# Fitting a helical minibinder to an aromatic sheet surface

A binding site built from exposed aromatic rings poses a chemical problem. The binder has to cover the rings closely, yet any backbone group, hydroxyl or carboxylate that it buries along with them loses contact with water and needs a new partner. The target here, a PEPxxWA-CTERM sorting domain-containing protein from Sphingomonas aliaeris, presents such a site, with phenylalanine-rich strands bordered by loops that carry polar and acidic groups.

The target sequence is: MTTLLTATASILIAVPANAAIYFVNQSVGSISVIGSISTNDTIGSLQTGDITDFSLKLTSAANTVTLNSANAFFVTGGEGLVASSEAVTFNFSNSANSFFYFFDGFANFVCGASGEQGGCTGVNNTLEATVDPTFVSIPKFGSYKFATAGAVPETATWGMMIAGFGMIGAAMRSRRRSTKVSFA

The starting minibinder, 69 residues long, is: NNEEEKKIIREIIEIIKKILKILKDIIKAIQKAIKEHPEHKKELEKLRNAVLNIIFFLKGVAKELYGML

All structures and outcomes described here are computed predictions, untested by experiment.

Two binder helices face the target. In the starting design, the binder's Leu20, Ile27, Leu52, Ile55 and Phe56 cover a patch that includes the target's Phe73, Val75, Phe99, Tyr101 and Phe103, with more polar side chains around them. Each variant is made from, and compared with, the current lead, meaning the best design so far. At first that is the starting design.

## The aromatic patch and its rim

Tyr66→Glu, on binder helix 2, is predicted to be harmful. The tyrosine hydrogen-bonds to the target's Asp132, whereas the variant cannot be placed on the target with confidence. Glutamate normally has no side-chain proton to donate, and its negative charge would plausibly repel the aspartate.

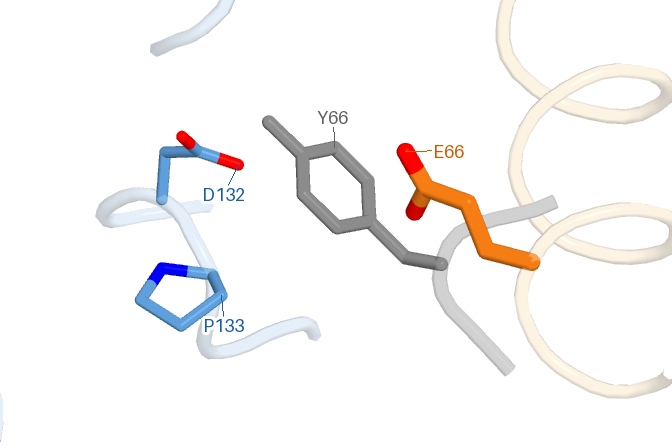
Binder Tyr66→Glu, with the old side chain in gray, the new one in orange and the target's Asp132 and Pro133 in blue. The close-ups each come from a single predicted structure, whose polar contacts are dashed; a bond that most other predictions lack is treated as absent in the text.

Arg48→Tyr, also on helix 2, is predicted to be deleterious. Arginine rests against the target's Val75, and with tyrosine no reliable binding arrangement emerges. A flexible arginine can lay its methylene groups on a nonpolar surface while keeping its charge in water, which a rigid ring may be unable to imitate.

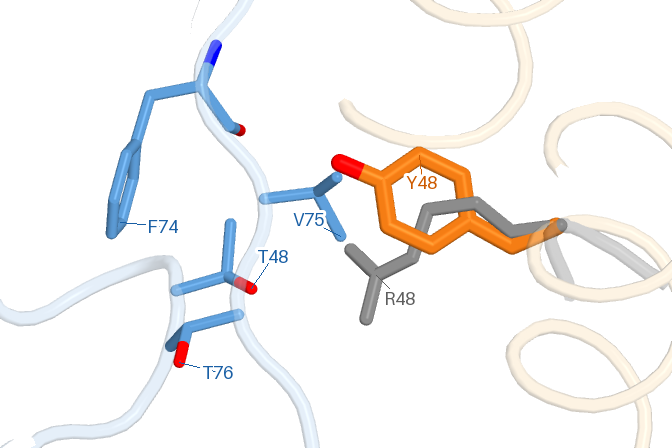
Binder Arg48→Tyr, overlaid on the earlier design's pose, near the target's Thr48, Phe74, Val75 and Thr76.

On helix 1, the prediction for Lys17→Arg is that it is harmful. Lysine lies against the target's loop residue Phe106, while the arginine variant's position on the target is uncertain. Both side chains are positive, so the broader guanidinium group may matter, but the contacts do not reveal a cause.

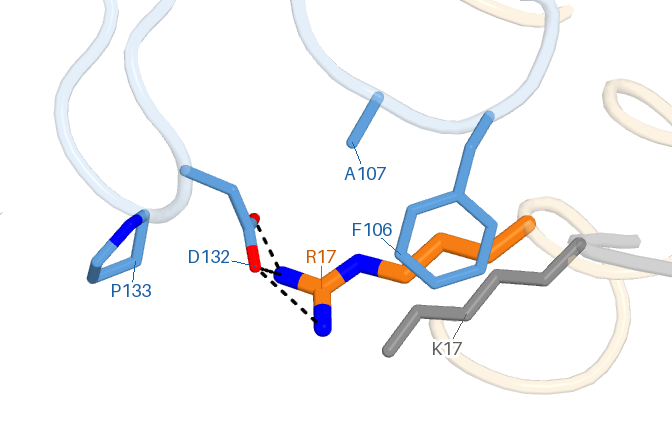
Binder Lys17→Arg beside the target's Phe106, Ala107, Asp132 and Pro133.

Leu52→Phe, in the middle of helix 2, is predicted to be deleterious. Leucine nestles among the target's Phe73, Val75 and Phe99, and the substitution leaves no trustworthy model of the complex. An aromatic surface does not necessarily welcome another ring: the space here probably suits the smaller, branched leucine.

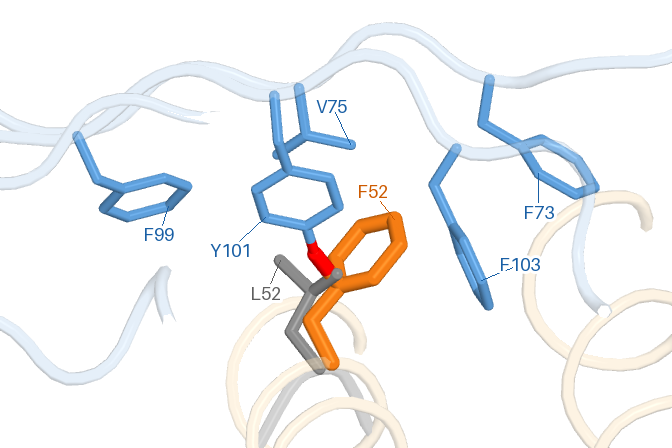
Binder Leu52→Phe among the target's Phe73, Val75, Phe99, Tyr101 and Phe103.

The helix 1 substitution Gln31→Glu is predicted to be harmful. Glutamine only grazes the target's Thr48, Phe73, Phe74 and Val75, yet the glutamate variant finds no convincing placement. Because the shapes are nearly identical, the likely cost is a negative charge brought close to nonpolar side chains and strand backbone.

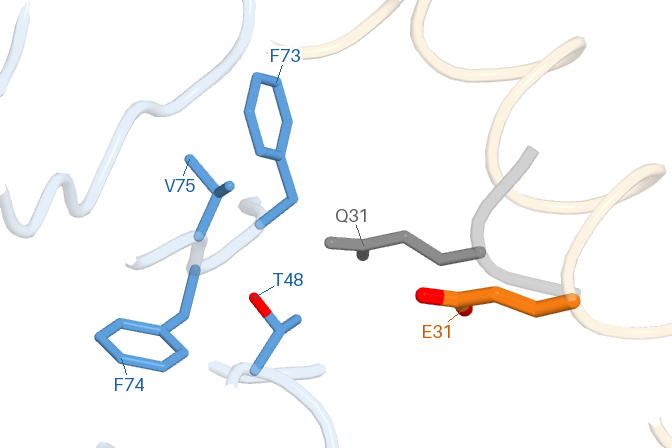
Binder Gln31→Glu next to the target's Thr48, Phe73, Phe74 and Val75.

Reversing a charge on helix 2 with Lys63→Glu is predicted to be deleterious. Lysine leans on the target's Phe135, and the variant's docking is too uncertain to assign contacts. Glutamate offers the ring less hydrocarbon, and it may also be unwelcome at a site containing the target's acidic Glu128 and Asp132.

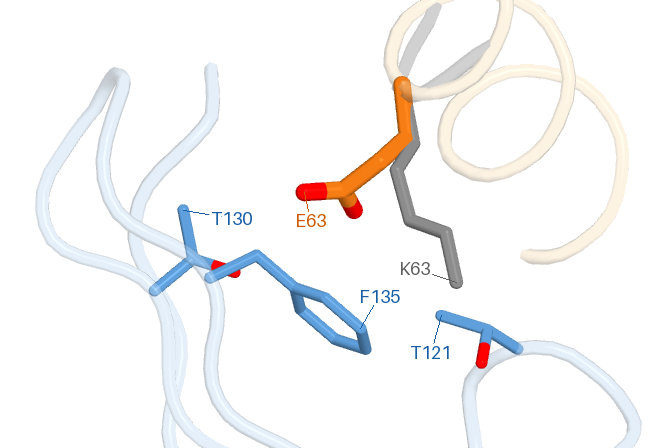
Binder Lys63→Glu, overlaid on the earlier design's pose, with the target's Thr121, Thr130 and Phe135.

## The loops around the sheet

Lys28→Met, on helix 1, is predicted to be strongly beneficial. Lysine hydrogen-bonds to the backbone of the target's Ser69 and Ala70, whereas methionine settles against the target's Ala72. Nearby, the binder's Lys24 gains a hydrogen bond to the backbone of the target's Asn71. Methionine keeps much of lysine's reach without a charge to strip of water, which may more than repay the lost polar contacts. This variant becomes the current lead.

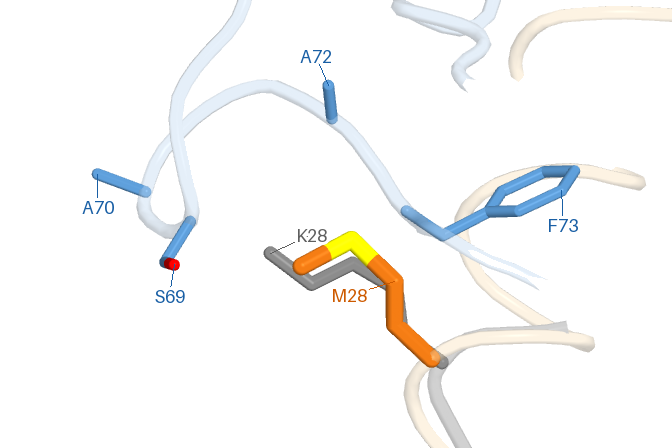
Binder Lys28→Met beside the target's Ser69, Ala70, Ala72 and Phe73.

Gly60→Asp, on helix 2, is predicted to be harmful. Glycine and aspartate both merely brush the target's Thr121, so the contacts leave this result unexplained. One possibility is that the added carboxylate approaches the interface without finding a partner.

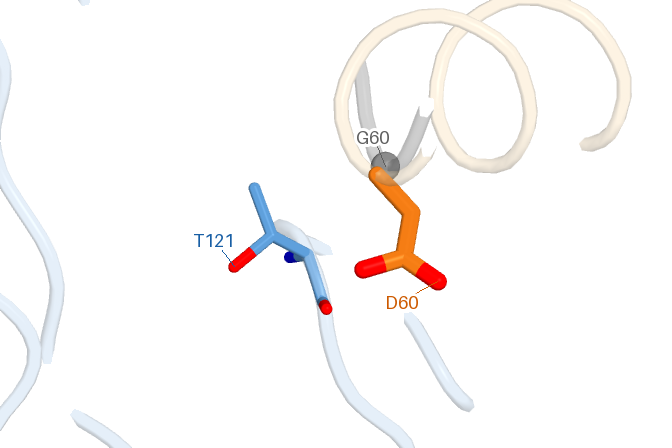
Binder Gly60→Asp near the target's Thr121.

Back on helix 1, Lys21→Ile is predicted to be neutral. The binder's backbone at this position hydrogen-bonds to the backbone of the target's Gly105 with either side chain. Isoleucine adds contact with the target's Phe106, but the binder's Lys24 loses its bond to the target's Asn71. Gain and loss may roughly cancel, and the current lead keeps Lys21.

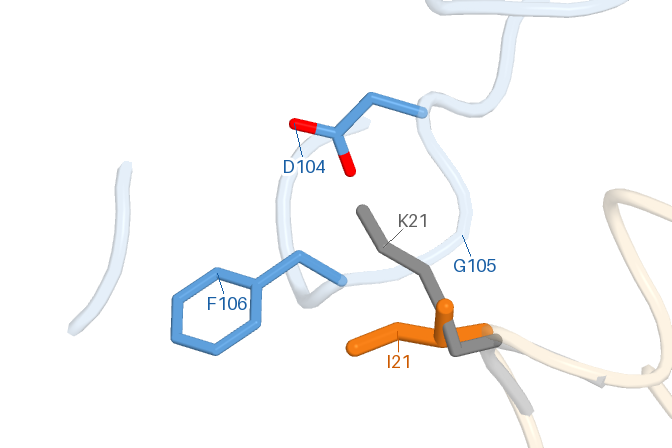
Binder Lys21→Ile alongside the target's Asp104, Gly105 and Phe106.

Lys59→Met, on helix 2, is predicted to be highly deleterious. Lysine lies across the target's Phe103 and Phe109 and hydrogen-bonds to the backbone of its Ala107. Methionine touches the same residues but cannot make that bond. The binder's Arg48 and Lys63 also lose contact with the target's Thr48 and Thr121, respectively. The exchange that helps at binder position 28 thus does not transfer to position 59, which seems to need a polar tip.

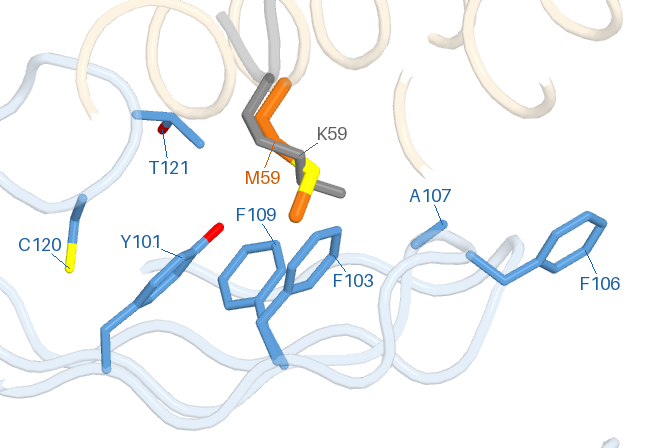
Binder Lys59→Met among target residues including Tyr101, Phe103, Ala107 and Phe109.

Met28→Val is predicted to be very harmful. Methionine reaches the target's Ala72, while valine makes no persistent contact with the target. Being nonpolar is apparently not enough without length, and valine's branching close to the backbone is also less favorable in a helix.

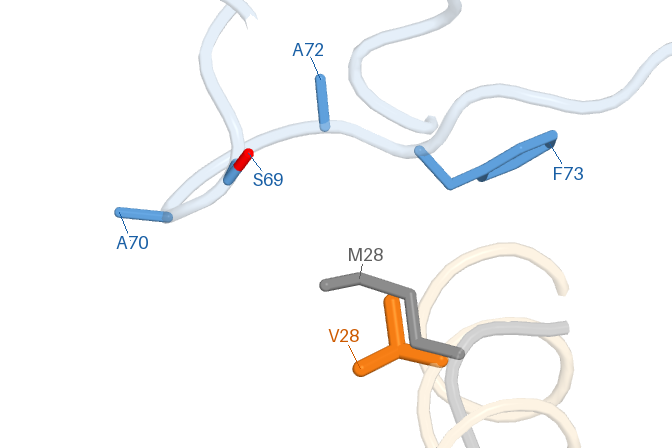
Binder Met28→Val with the target's Ser69, Ala70, Ala72 and Phe73.

Near the end of helix 2, Tyr66→Arg is predicted to be strongly deleterious. The hydrogen bond to the target's Asp132 becomes a salt bridge, and the binder's Lys59 gains packing and a hydrogen bond with the target's Tyr101. These apparent gains do not account for the outcome. Since both glutamate and arginine fare worse than tyrosine, its uncharged ring may be what matters.

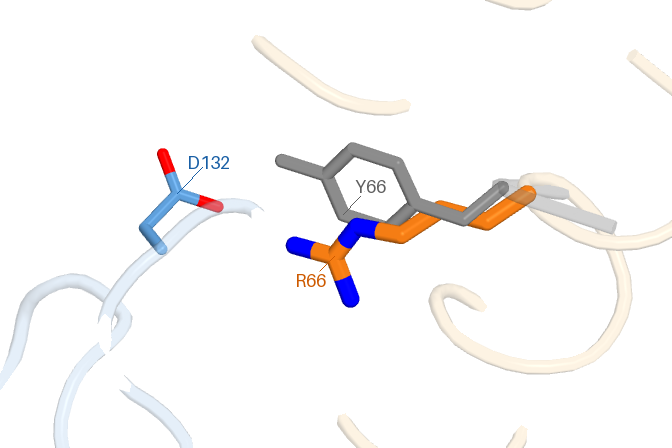
Binder Tyr66→Arg opposite the target's Asp132.

## The strands at the center of the site

Gln31→Asn is predicted to be helpful. Where glutamine only skims the surface, asparagine hydrogen-bonds to the backbone of the target's Phe74, and the binder's Met28 gains contact with the target's Phe73. Removing a methylene group probably sets the amide at a better distance from the strand, with less flexibility to lose on binding. The current lead now carries both Met28 and Asn31.

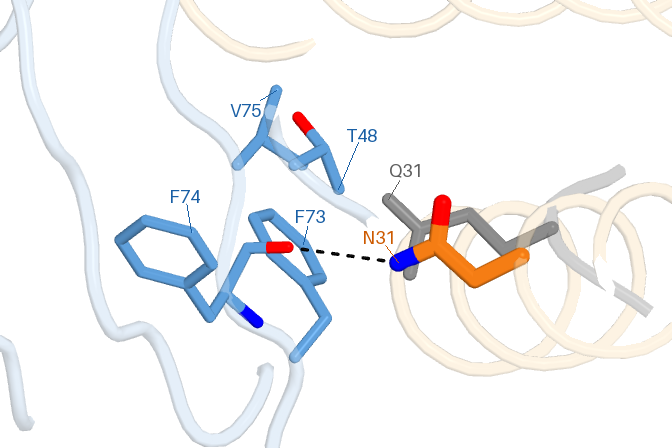
Binder Gln31→Asn beside the target's Thr48, Phe73, Phe74 and Val75.

One helical turn away, Ile27→Tyr is predicted to be severely harmful. Isoleucine sits on the target's Phe73, and tyrosine extends that contact to its Val75. However, the binder's Asn31 loses its bond to the target's Phe74, and the binder's Arg48 leaves the target's Thr48. The larger ring may wedge its neighbors away from their partners.

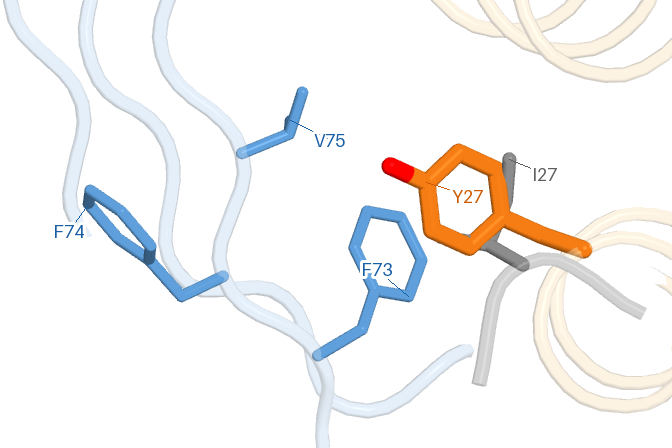
Binder Ile27→Tyr with the target's Phe73, Phe74 and Val75.

The substitution Asn31→Trp is predicted to be highly deleterious. Asparagine's hydrogen bond to the target's Phe74 backbone gives way to a complex that cannot be modelled with confidence. A bulky indole probably has too little room where a short amide fits against the strand.

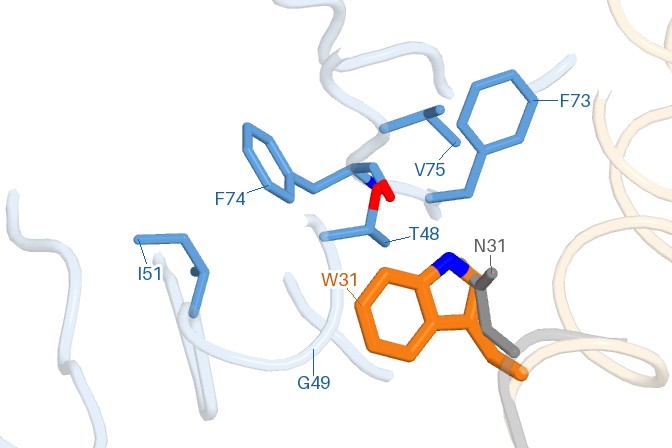
Binder Asn31→Trp, overlaid on the earlier design's pose, near the target's Thr48, Gly49, Ile51, Phe73, Phe74 and Val75.

Ile27→Thr is predicted to be harmful. Both residues touch the target's Phe73, so the difference is not a change of partner. Threonine is smaller and more polar, and presumably covers the ring less well. Together with the tyrosine variant, this suggests a preference for a medium-sized nonpolar side chain.

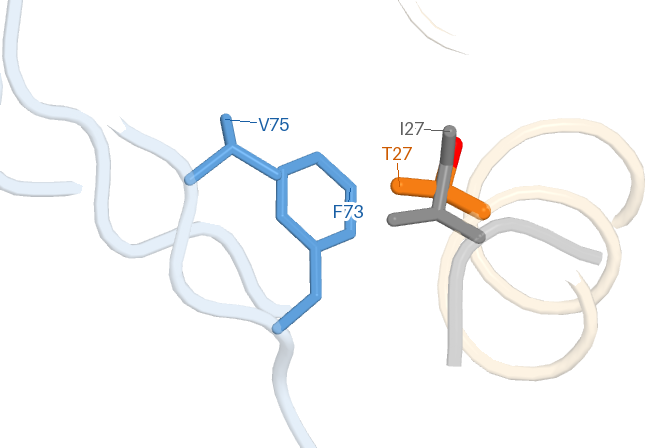
Binder Ile27→Thr next to the target's Phe73 and Val75.

On helix 2, Leu52→Tyr is predicted to be strongly deleterious. Leucine fits against the target's Phe73, Val75 and Phe99, whereas the tyrosine variant has no dependable docked structure. As with phenylalanine, the ring may be too large, and tyrosine also brings a hydroxyl into nonpolar surroundings.

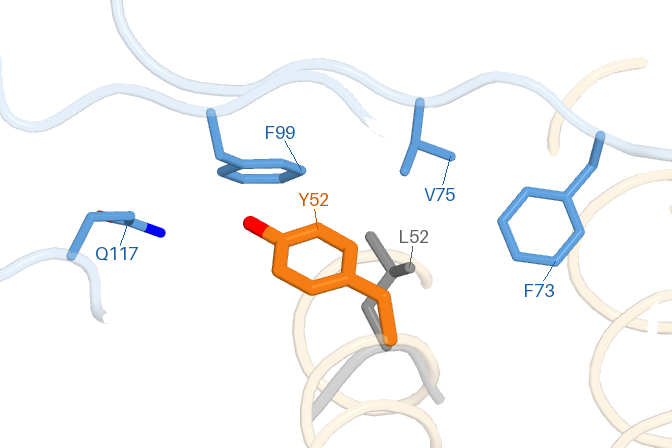
Binder Leu52→Tyr among the target's Phe73, Val75, Phe99 and Gln117.

Lys59→Gln is predicted to be highly beneficial. In the current lead, lysine still lies on the target's Phe103 and Phe109 but no longer bonds to its Ala107. Glutamine keeps the ring contacts and adds a hydrogen bond to the target's Tyr101. The binder's Arg48 and Leu52 also gain contact with the target's Val75 and Tyr101, respectively. A neutral amide plausibly offers the hydrogen bonding that methionine lacks, at a lower burial cost than charged lysine. This variant becomes the current lead.

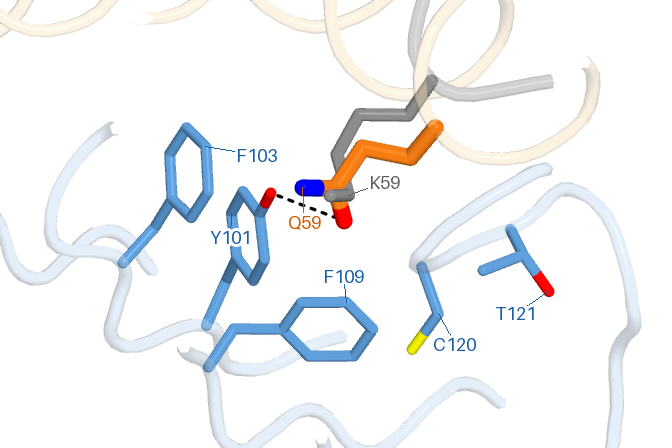
Binder Lys59→Gln with the target's Tyr101, Phe103, Phe109, Cys120 and Thr121.

## The interface as a whole

The best design overall combines Lys28→Met, Gln31→Asn and Lys59→Gln. It is predicted to be far better than the starting design, and its interface is modelled with confidence.

Its sequence is: NNEEEKKIIREIIEIIKKILKILKDIIMAINKAIKEHPEHKKELEKLRNAVLNIIFFLQGVAKELYGML

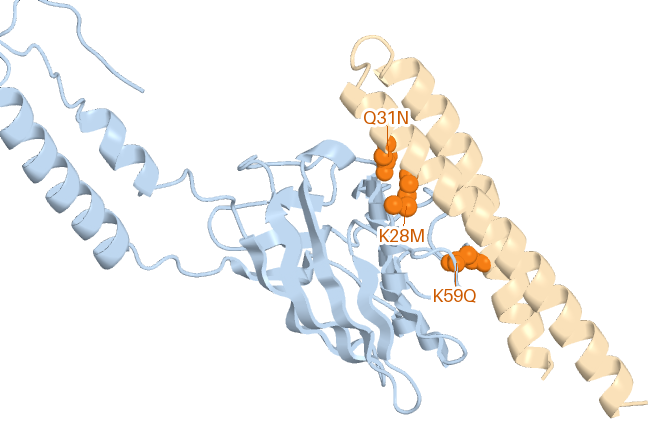
The final complex, with the target in pale blue, the binder in pale orange and the side chains that differ from the start as orange spheres.

The predictions favor a closely fitted nonpolar center, in which the binder's Leu20, Ile27, Leu52, Ile55 and Phe56 cover the target's aromatic strands. Of these, only positions 27 and 52 are varied, and both do best with their original medium-sized aliphatic side chains. Beside that center, the favored binder residues are a long, uncharged methionine at 28, a short amide at 31 to meet the target's Phe74 backbone, and a longer amide at 59 to pair with the target's Tyr101.

Around the rim, the predictions favor keeping the binder's Lys17, Arg48, Gly60, Lys63 and Tyr66. In the final model, Lys17 and Lys63 form salt bridges with the target's Asp132 and Glu128, respectively, while Tyr66 bonds to the target's Asp132 and rests on its Pro133. Binder position 21 accepts either lysine or isoleucine.

On the binder, the predictions disfavor aromatic replacements at 27, 31, 48 and 52, acidic ones at 31, 60, 63 and 66, and arginine at 17 or 66. They also disfavor threonine at 27, a short valine at 28 and a nonpolar methionine at 59. An added contact is not sufficient by itself: the favored side chains match the available space, give their polar groups a partner and leave neighboring contacts intact.